The site on the large ribosomal subunit protein uL30 of Thermotoga neapolitana posed a problem of mixed chemistry. Its strands set glutamates and lysines beside small hydrophobic side chains, and then ran into a glycine-containing tail that offered mostly backbone. A binder had to accommodate both charges while finding enough nonpolar surface to hold.

Target sequence: MPKKLKIKLVKSPIGYPWDQKDTVKRLGLRRMNQVVIKDDCPQIRGMIRKVRHLVEVEEVEEGGNEA

Starting nanobody sequence: QVQLVESGGGLVQPGGSLRLSCAASGSIYSDSGRGWYRQAPGKQRELVAHINSGGRTKYADSVKGRFTISRDNAKNTVYLQMNSLKPEDTAVYYCNEYYSYRSIRTGRDIILYKSWGQGTQVTVSS

Computed backbone of the complex, before any changes:
């Protein structure tokens, strides 16, 4: 049922292996505390698992009643 | 990818009216919300109005009853009809595109601003 994943960069990738830094970049996370919304799919879940110690993830759905 | 261009600003006397337009170019998603913000010199940027993809609107208290936001999805354009203008409405008006999500866990709304226009000046003076 969840449609999207909210992903927030909460820990600096500095000092971590290059592949983890690249994964953060490929998720579109360029700054600390930046939030991106991605589709909930196996590729995105795999990327999150690789950097789970650097991000917070929340399941969200499209839409909202506030303008 | 998306460029927002405001138009319709200008100089108007108190009590007058203006209609702002914000045309979007490039790829537009029909599920986005649109909004207007304004910023006067030396003041914080403030919300004027939002309209979500379903057409629900929200207005700042200072403009309720005087301003009306609307959208034309076929033209990828959002409008702000400003009536009964006052000198305190003087500002640069910015349009934006935003997405609204809801946390499945908490039910709270999450608004992410995607793009902003460059602004159009509205000046209300006698």
């Amino acid at each position: 049922m969840p449609k999207k994943l909210k992903i927030k960069l909460v820990k600096s990738p500095i000092g971590y292996p290059w592949d983890q830094k690249d994964t953060v970049k490929r998720l579109g996370l360029r700054r600390m505390n930046q939030v991106v919304i991605k589709d909930d799919c196996p590729q995105i879940r795999g990327m999150i698992r690789k950097v789970r110690h650097l991000v917070e993830v929340e399941e969200v759905e499209e839409g909202g009643n506030e303008a | 990818q998306v460029q927002l261009v405001e138009s319709g600003g200008g100089l108007v006397q108190p009590g007058g009216s203006l209609r702002l337009s914000c045309a979007a170019s490039g790829s537009i998603y029909s599920d986005s919300g649109r909004g207007w913000y304004r910023q006067a010199p030396g003041k914080q940027r403030e919300l004027v109005a939002h309209i979500n993809s379903g057409g629900r609107t929200k207005y700042a208290d200072s403009v309720k009853g005087r301003f009306t936001i609307s959208r034309d999805n076929a033209k990828n354009t959002v409008y702000l009809q400003m009536n009964s203008l006052k000198p305190e409405d003087t500002a640069v008006y910015y349009c934006n595109e935003y997405y609204s999500y809801r946390s499945i866990r908490t039910g709270r709304d999450i608004i992410l601003y995607k793009s902003w226009g460059q602004g159009t000046q509205v000046t209300v003076s006698s």

All structures and outcomes here were computed, and none was tested experimentally. Residues are numbered sequentially along each chain, without an antibody numbering scheme. Each round altered the binder, and was compared with the parent, the best design up to that point.

Round 1 made three swaps in CDR3: Arg102 to Met, Ser103 to Ile and Asp109 to Ile. The variant's predicted grip on the target was tighter, and it became the parent. Met102 kept the backbone hydrogen bond to target Glu61 and added side-chain packing. Ile103 gave up a hydrogen bond to target Glu58, which formed a salt bridge with binder Arg105 instead. Ile109 lay against target Glu66, where the aspartate had put like charges together. Relief of that repulsion plausibly helped, although no swap was isolated.

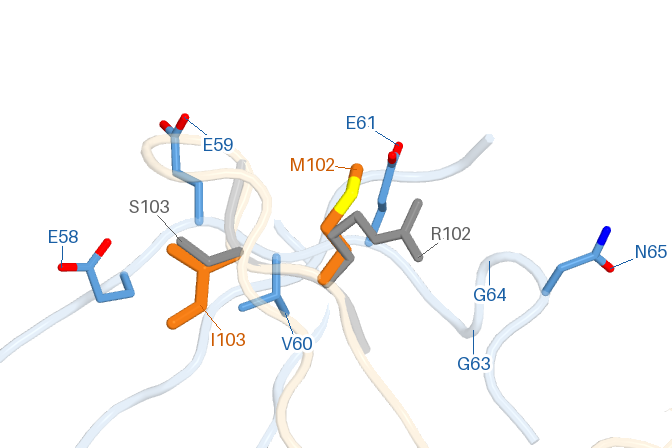
Arg102 to Met and Ser103 to Ile near target Glu58 through Glu61, with old side chains gray, new ones orange and target residues blue. The close-ups each come from a single predicted structure, whose polar contacts are dashed; the description keeps to bonds found in a majority of the models.

Round 2 changed Ile110 to Glu in CDR3, and predicted binding stayed about level, so the parent was retained. Packing against target Lys6 became a salt bridge. Binder Tyr101 gained contact with Lys6 but left Glu62, and binder Leu112 left Ile37. These gains and losses may have cancelled.

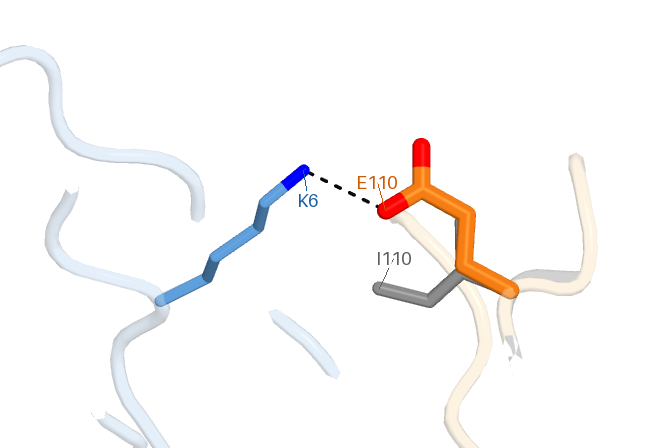
Ile110 to Glu beside target Lys6.

Round 3 combined Asn52 to His in CDR2 with Tyr98 to Met and Met102 to His in CDR3. The modelled interaction lost much of its strength. In the parent, Asn52 had hydrogen-bonded to the backbone of target Asn65 and Glu66, Tyr98 had rested on Ala67, and Met102 on Glu61. The variant could not be placed reliably, so its contacts offered no explanation.

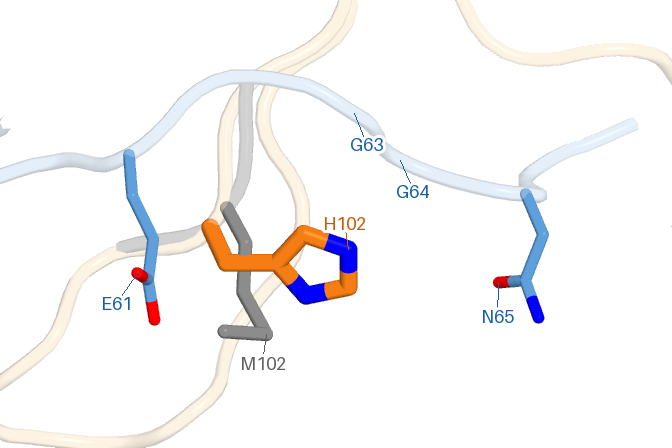
Met102 to His near target Glu61 and Gly63 through Asn65.

Round 4 introduced Asn52 to His, Lys58 to Ile and Ile104 to Ala. Bearing these swaps, the binder was predicted to bind far less strongly, with no dependable structure. Binder Lys58, in CDR2, had formed a salt bridge with target Glu66, and Ile104, in CDR3, had covered Lys3, Glu59 and Val60. Losing that charge or that nonpolar bulk could have been costly, as could the histidine shared with round 3.

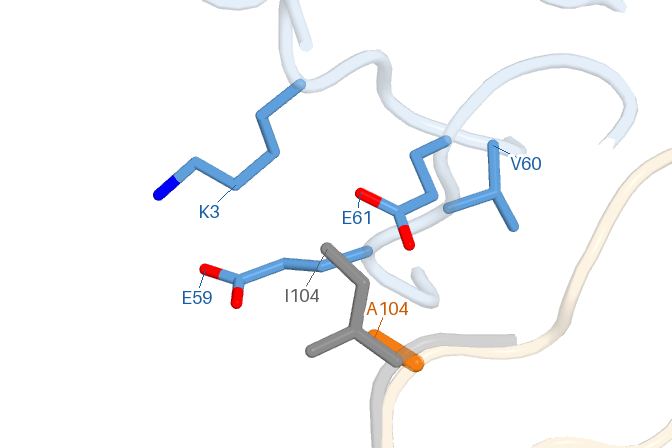
Ile104 to Ala, laid onto the parent's pose, near target Lys3, Glu59, Val60 and Glu61.

Round 5 changed Gly54 to Asp, Met102 to Arg and Ile104 to Arg. The computed grip was much looser, and the binding geometry was uncertain. Gly54, in CDR2, had made no stable contact, and the starting design had accommodated Arg102. Arg104 was a plausible culprit, since it would bring positive charge toward target Lys3 and nonpolar Val60, but it was not tested alone.

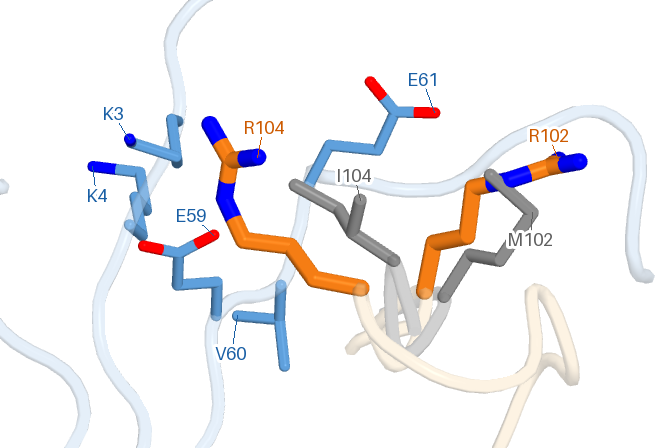
Ile104 to Arg and Met102 to Arg, laid onto the parent's pose, near target Lys3, Lys4 and Glu59 through Glu61.

Round 6 replaced Asp31 with His in CDR1, and predicted binding moved downward. The aspartate had sat close to the like charge of target Glu62, whereas the histidine only grazed Gly63. Removing an apparent repulsion therefore brought no benefit, and the contacts did not explain the loss.

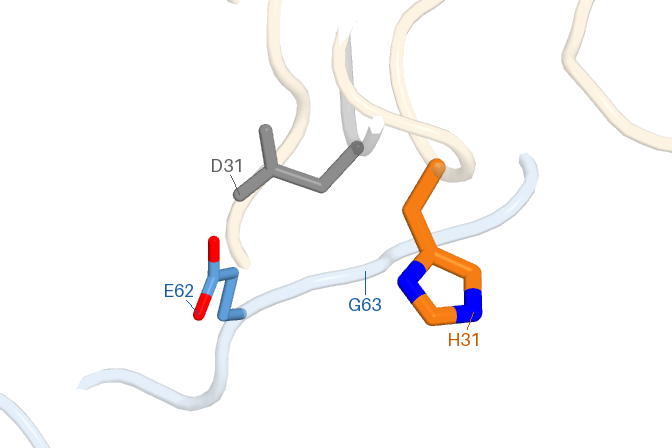
Asp31 to His near target Glu62 and Gly63.

Round 7 changed Ile109 to Val. The modelled interaction kept roughly the strength of the parent, which remained in place. Both side chains lay against target Glu66, suggesting that isoleucine's extra carbon contributed little.

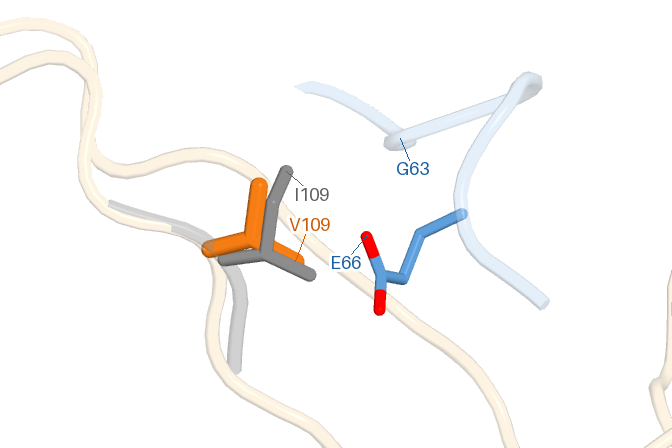
Ile109 to Val near target Gly63 and Glu66.

Round 8 combined Ser32 to Asn, Ser100 to Gln and Ile110 to Glu. With these swaps the binder was expected to bind more strongly, and all were carried forward. Gln100, in CDR3, kept the backbone hydrogen bond to target Gly63 and also reached Glu66, touching it and bonding to its backbone. Glu110 again paired with target Lys6, while binder Tyr99 gained Ile37 and Glu62, and Ile109 left Glu66. Because Glu110 alone had been neutral and position 32 in CDR1 made no lasting contact, the longer amide of Gln100 was the likeliest contributor, though this was not isolated.

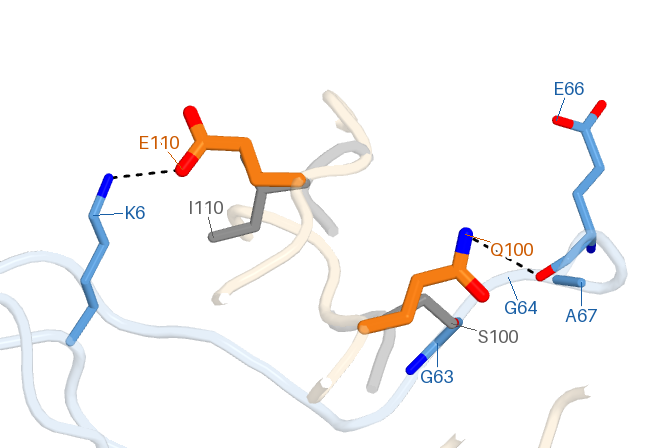
Ser100 to Gln and Ile110 to Glu with target Lys6, Gly63, Gly64, Glu66 and Ala67.

Round 9 changed Arg56 to Trp in CDR2. The predicted grip was neither tighter nor looser, and the swap was not kept. Arginine had lain along target Asn65 and bonded to its backbone; tryptophan only brushed it, and binder Asn52 lost touch with Ala67. These contacts apparently mattered little in this parent.

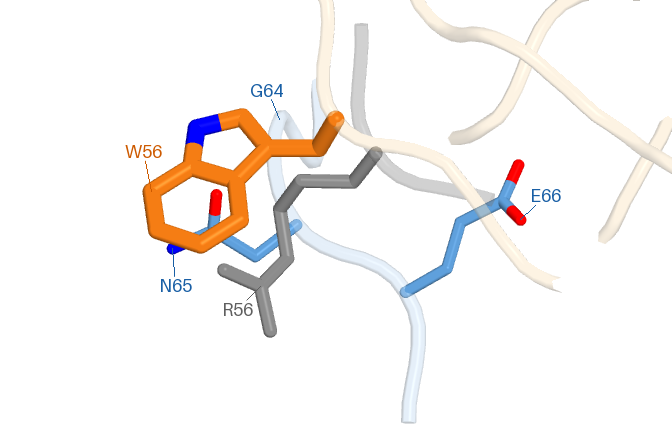
Arg56 to Trp near target Gly64, Asn65 and Glu66.

Round 10 changed Tyr101 to Gln in CDR3, and predicted binding fell sharply. The tyrosine had spanned target Lys6, Ile37 and Val60, and without it no reliable complex emerged. A broad aromatic ring suits such a patch of aliphatic carbon, which a narrower, polar amide probably could not cover.

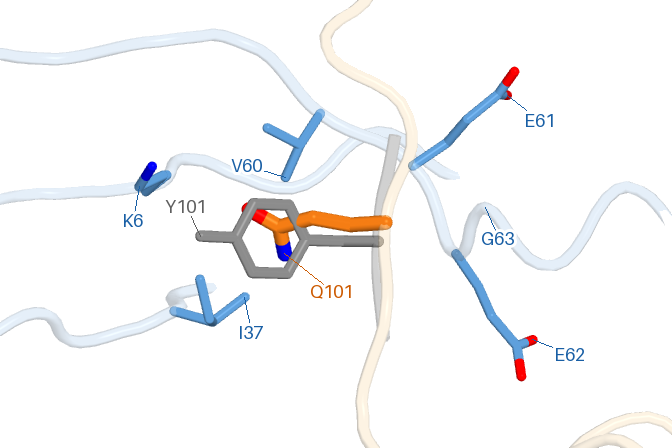
Tyr101 to Gln among target Lys6, Ile37, Val60 and Glu61 through Gly63.

Round 11 changed Tyr98 to Asp. The computed interaction gained greatly in strength, and the variant became the parent. Tyrosine had rested on target Ala67, whereas aspartate made only a glancing contact with Glu66. Meanwhile, framework Leu47 took over Ala67 from binder His50 and Asn52, and Tyr29 in CDR1 settled against target Ile37 and hydrogen-bonded to its backbone. The benefit therefore seemed indirect: removing the ring may have let the target's tail and the binder's loops seat differently.

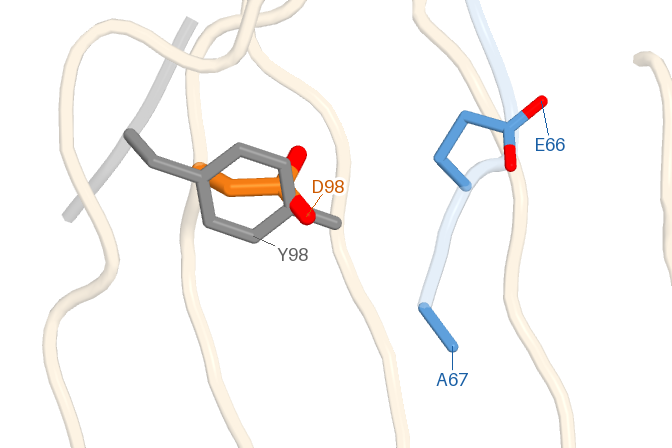
Tyr98 to Asp near target Glu66 and Ala67.

Round 12 changed Tyr29 to Ser. So altered, the binder was predicted to bind much less strongly. Serine made no persistent contact, presumably being too short to supply either the packing or the hydrogen bond at target Ile37. Binder Asp31 also lost a salt bridge that it made with Lys4 in this parent, and the Leu47 contact with Ala67 and His50 bond to Asn65 disappeared. Tyr29 thus appeared to steady the wider interface.

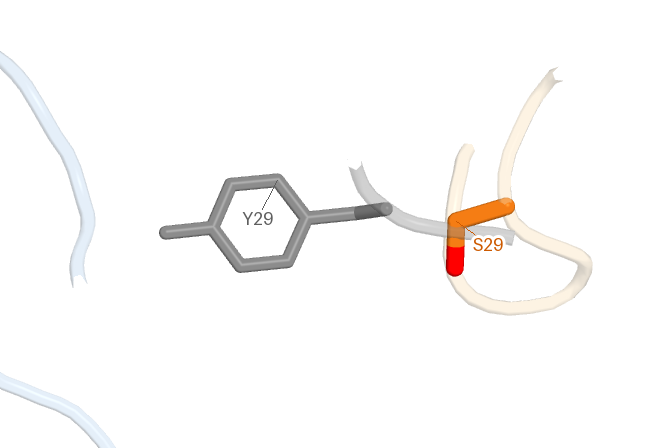
Tyr29 to Ser, with the old binder laid onto the new pose and no target residue close enough to be drawn.

Round 13 made three CDR2 swaps: His50 to Gly, Asn52 to Ser and Arg56 to Asp. The modelled grip was looser. Each original residue had hydrogen-bonded to target Asn65, but only Ser52 still reached it, and faintly. The salt bridge from binder Asp31 to Lys4 was also lost. The shorter side chains probably left the tail poorly supported, despite a new bond from binder Tyr99 to Glu62.

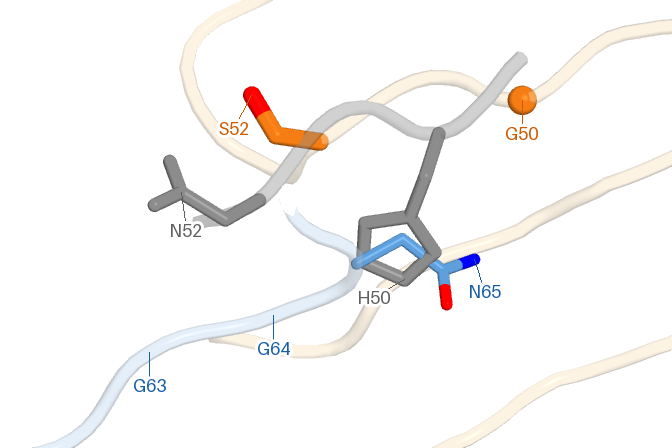
Asn52 to Ser and His50 to Gly near target Gly63, Gly64 and Asn65.

Round 14 combined Asp31 to Val, Asn52 to Asp and Leu112 to Glu, and predicted binding dropped steeply. Val31 touched target Glu62 but could not pair with Lys4. Asp52, lacking the amide donor, lost the hydrogen bond to Asn65. Glu112, in CDR3, hardly met Val35, a nonpolar partner better suited to leucine. Binder Tyr29 also left Ile37, and the loss could not be assigned to one swap.

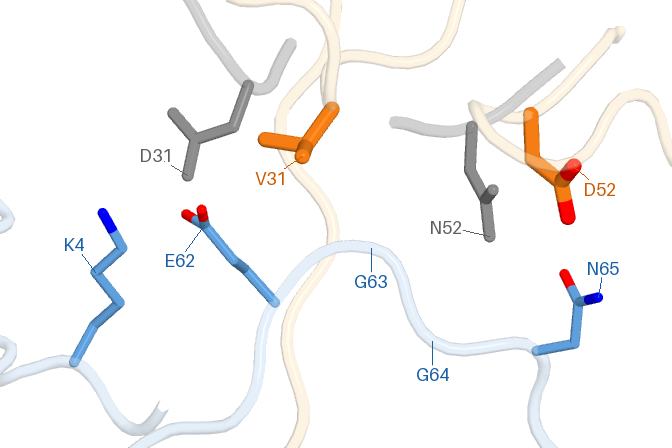
Asn52 to Asp and Asp31 to Val near target Lys4 and Glu62 through Asn65.

Round 15 introduced Asp31 to Glu, Asn52 to Ala and Ile104 to Met. The modelled interaction lost strength, and the binder shifted on the target. Glu31 kept the charge but not the salt bridge to target Lys4, and Ala52 abandoned Asn65. Met104 preserved the backbone bond to Glu59 and the packing on Val60, but touched Pro2 in place of Lys3 and Glu61. The lost polar contacts may have mattered more than this repacking.

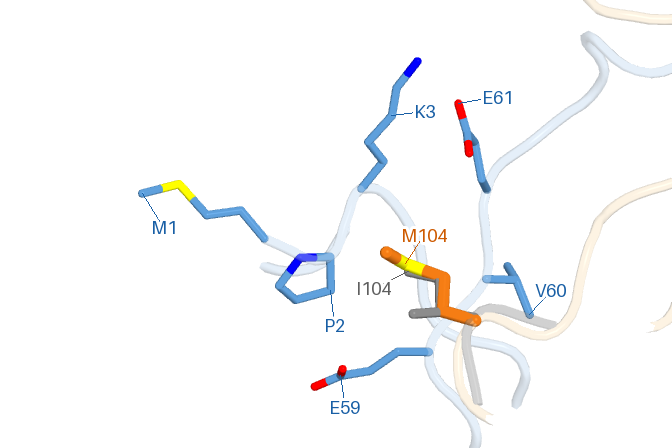
Ile104 to Met near target Met1 through Lys3 and Glu59 through Glu61.

Round 16 changed Gln100 to Ser, Ile103 to Gly and Glu110 to Ile. Carrying these swaps, the binder was expected to bind far more weakly, and its position moved. Ser100 retained the backbone bond to target Gly63 but lost the hold on Gly64 through Glu66. Gly103 scarcely met Glu58, Ile110 traded the Lys6 salt bridge for packing, and binder Tyr29 left Ile37. The result was consistent with a role for Gln100, although glycine may also have loosened the loop.

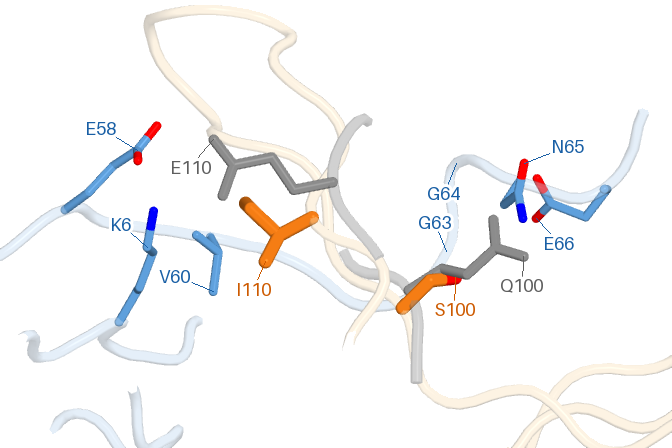
Gln100 to Ser and Glu110 to Ile with target Lys6, Glu58, Val60 and Gly63 through Glu66.

Round 17 combined Asn52 to Pro, Ser53 to Gly and Ile103 to Thr. The predicted grip was looser than the parent's. Proline still touched target Asn65 but no longer hydrogen-bonded to it, a plausible cost. Position 53 in CDR2 remained marginal, Thr103 kept the contact with Glu58, and binder Leu47 lost Ala67.

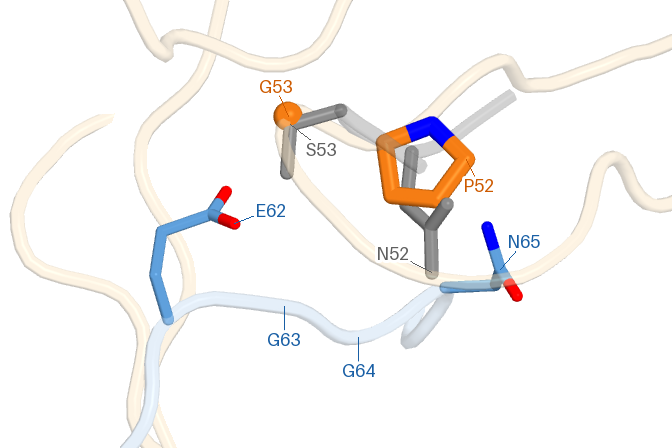
Asn52 to Pro and Ser53 to Gly near target Glu62 through Asn65.

Round 18 changed Leu112 to Phe, and computed binding declined sharply. The ring reached target Ile37 as well as Val35, but binder Tyr29 lost its packing and hydrogen bond at Ile37, and Leu47 left Ala67. The larger side chain may have crowded out a more valuable partner.

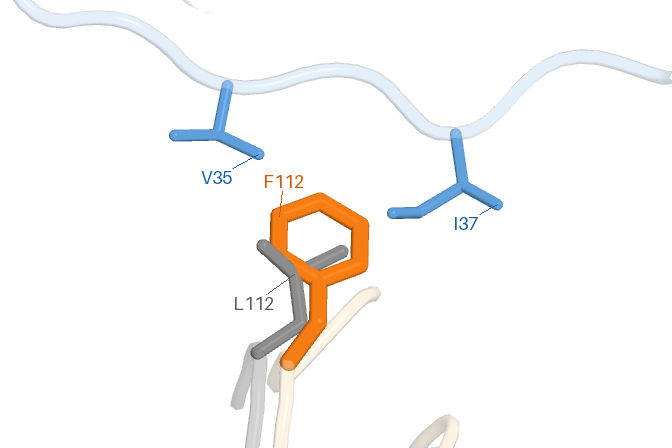
Leu112 to Phe against target Val35 and Ile37.

The best design overall was the round 11 variant, which carried Asn32, Asp98, Gln100, Met102, Ile103, Ile109 and Glu110. It was predicted to bind far more strongly than the starting nanobody, through a confidently modelled interface.

Final sequence: QVQLVESGGGLVQPGGSLRLSCAASGSIYSDNGRGWYRQAPGKQRELVAHINSGGRTKYADSVKGRFTISRDNAKNTVYLQMNSLKPEDTAVYYCNEDYQYMIIRTGRIEILYKSWGQGTQVTVSS

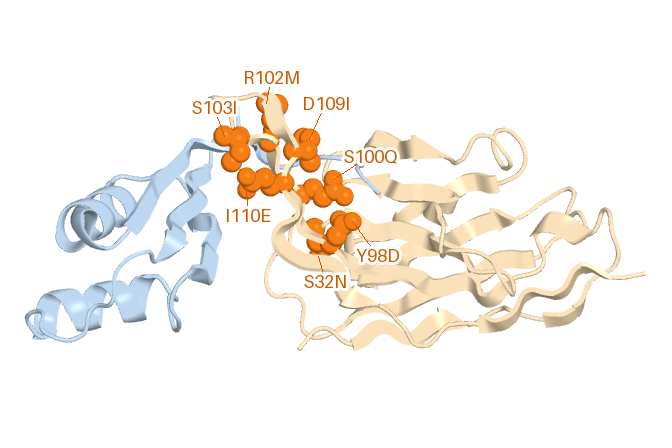
The final complex, with the target pale blue, the binder pale orange and side chains that differ from the start as orange spheres.

The predictions favored a CDR3 whose backbone paired with target Glu59, Glu61 and Gly63, supported by nonpolar cover of Val35, Ile37 and Val60. Single swaps gave the clearest evidence, favoring tyrosine at binder positions 29 and 101, leucine over phenylalanine at 112, and aspartate over tyrosine at 98. Combined swaps suggested isoleucine at 104, glutamine at 100, and hydrogen-bonding His50 and Asn52 around target Asn65. Asp31, Arg105 and Glu110 complemented target Lys4, Glu58 and Lys6, although the Lys6 salt bridge alone gave no gain. Position 109 accepted either isoleucine or valine, and 56 tolerated tryptophan in an earlier parent. The predictions disfavored replacing Asp31, stripping the polar groups that held the tail, and adding bulk that displaced Tyr29 from target Ile37.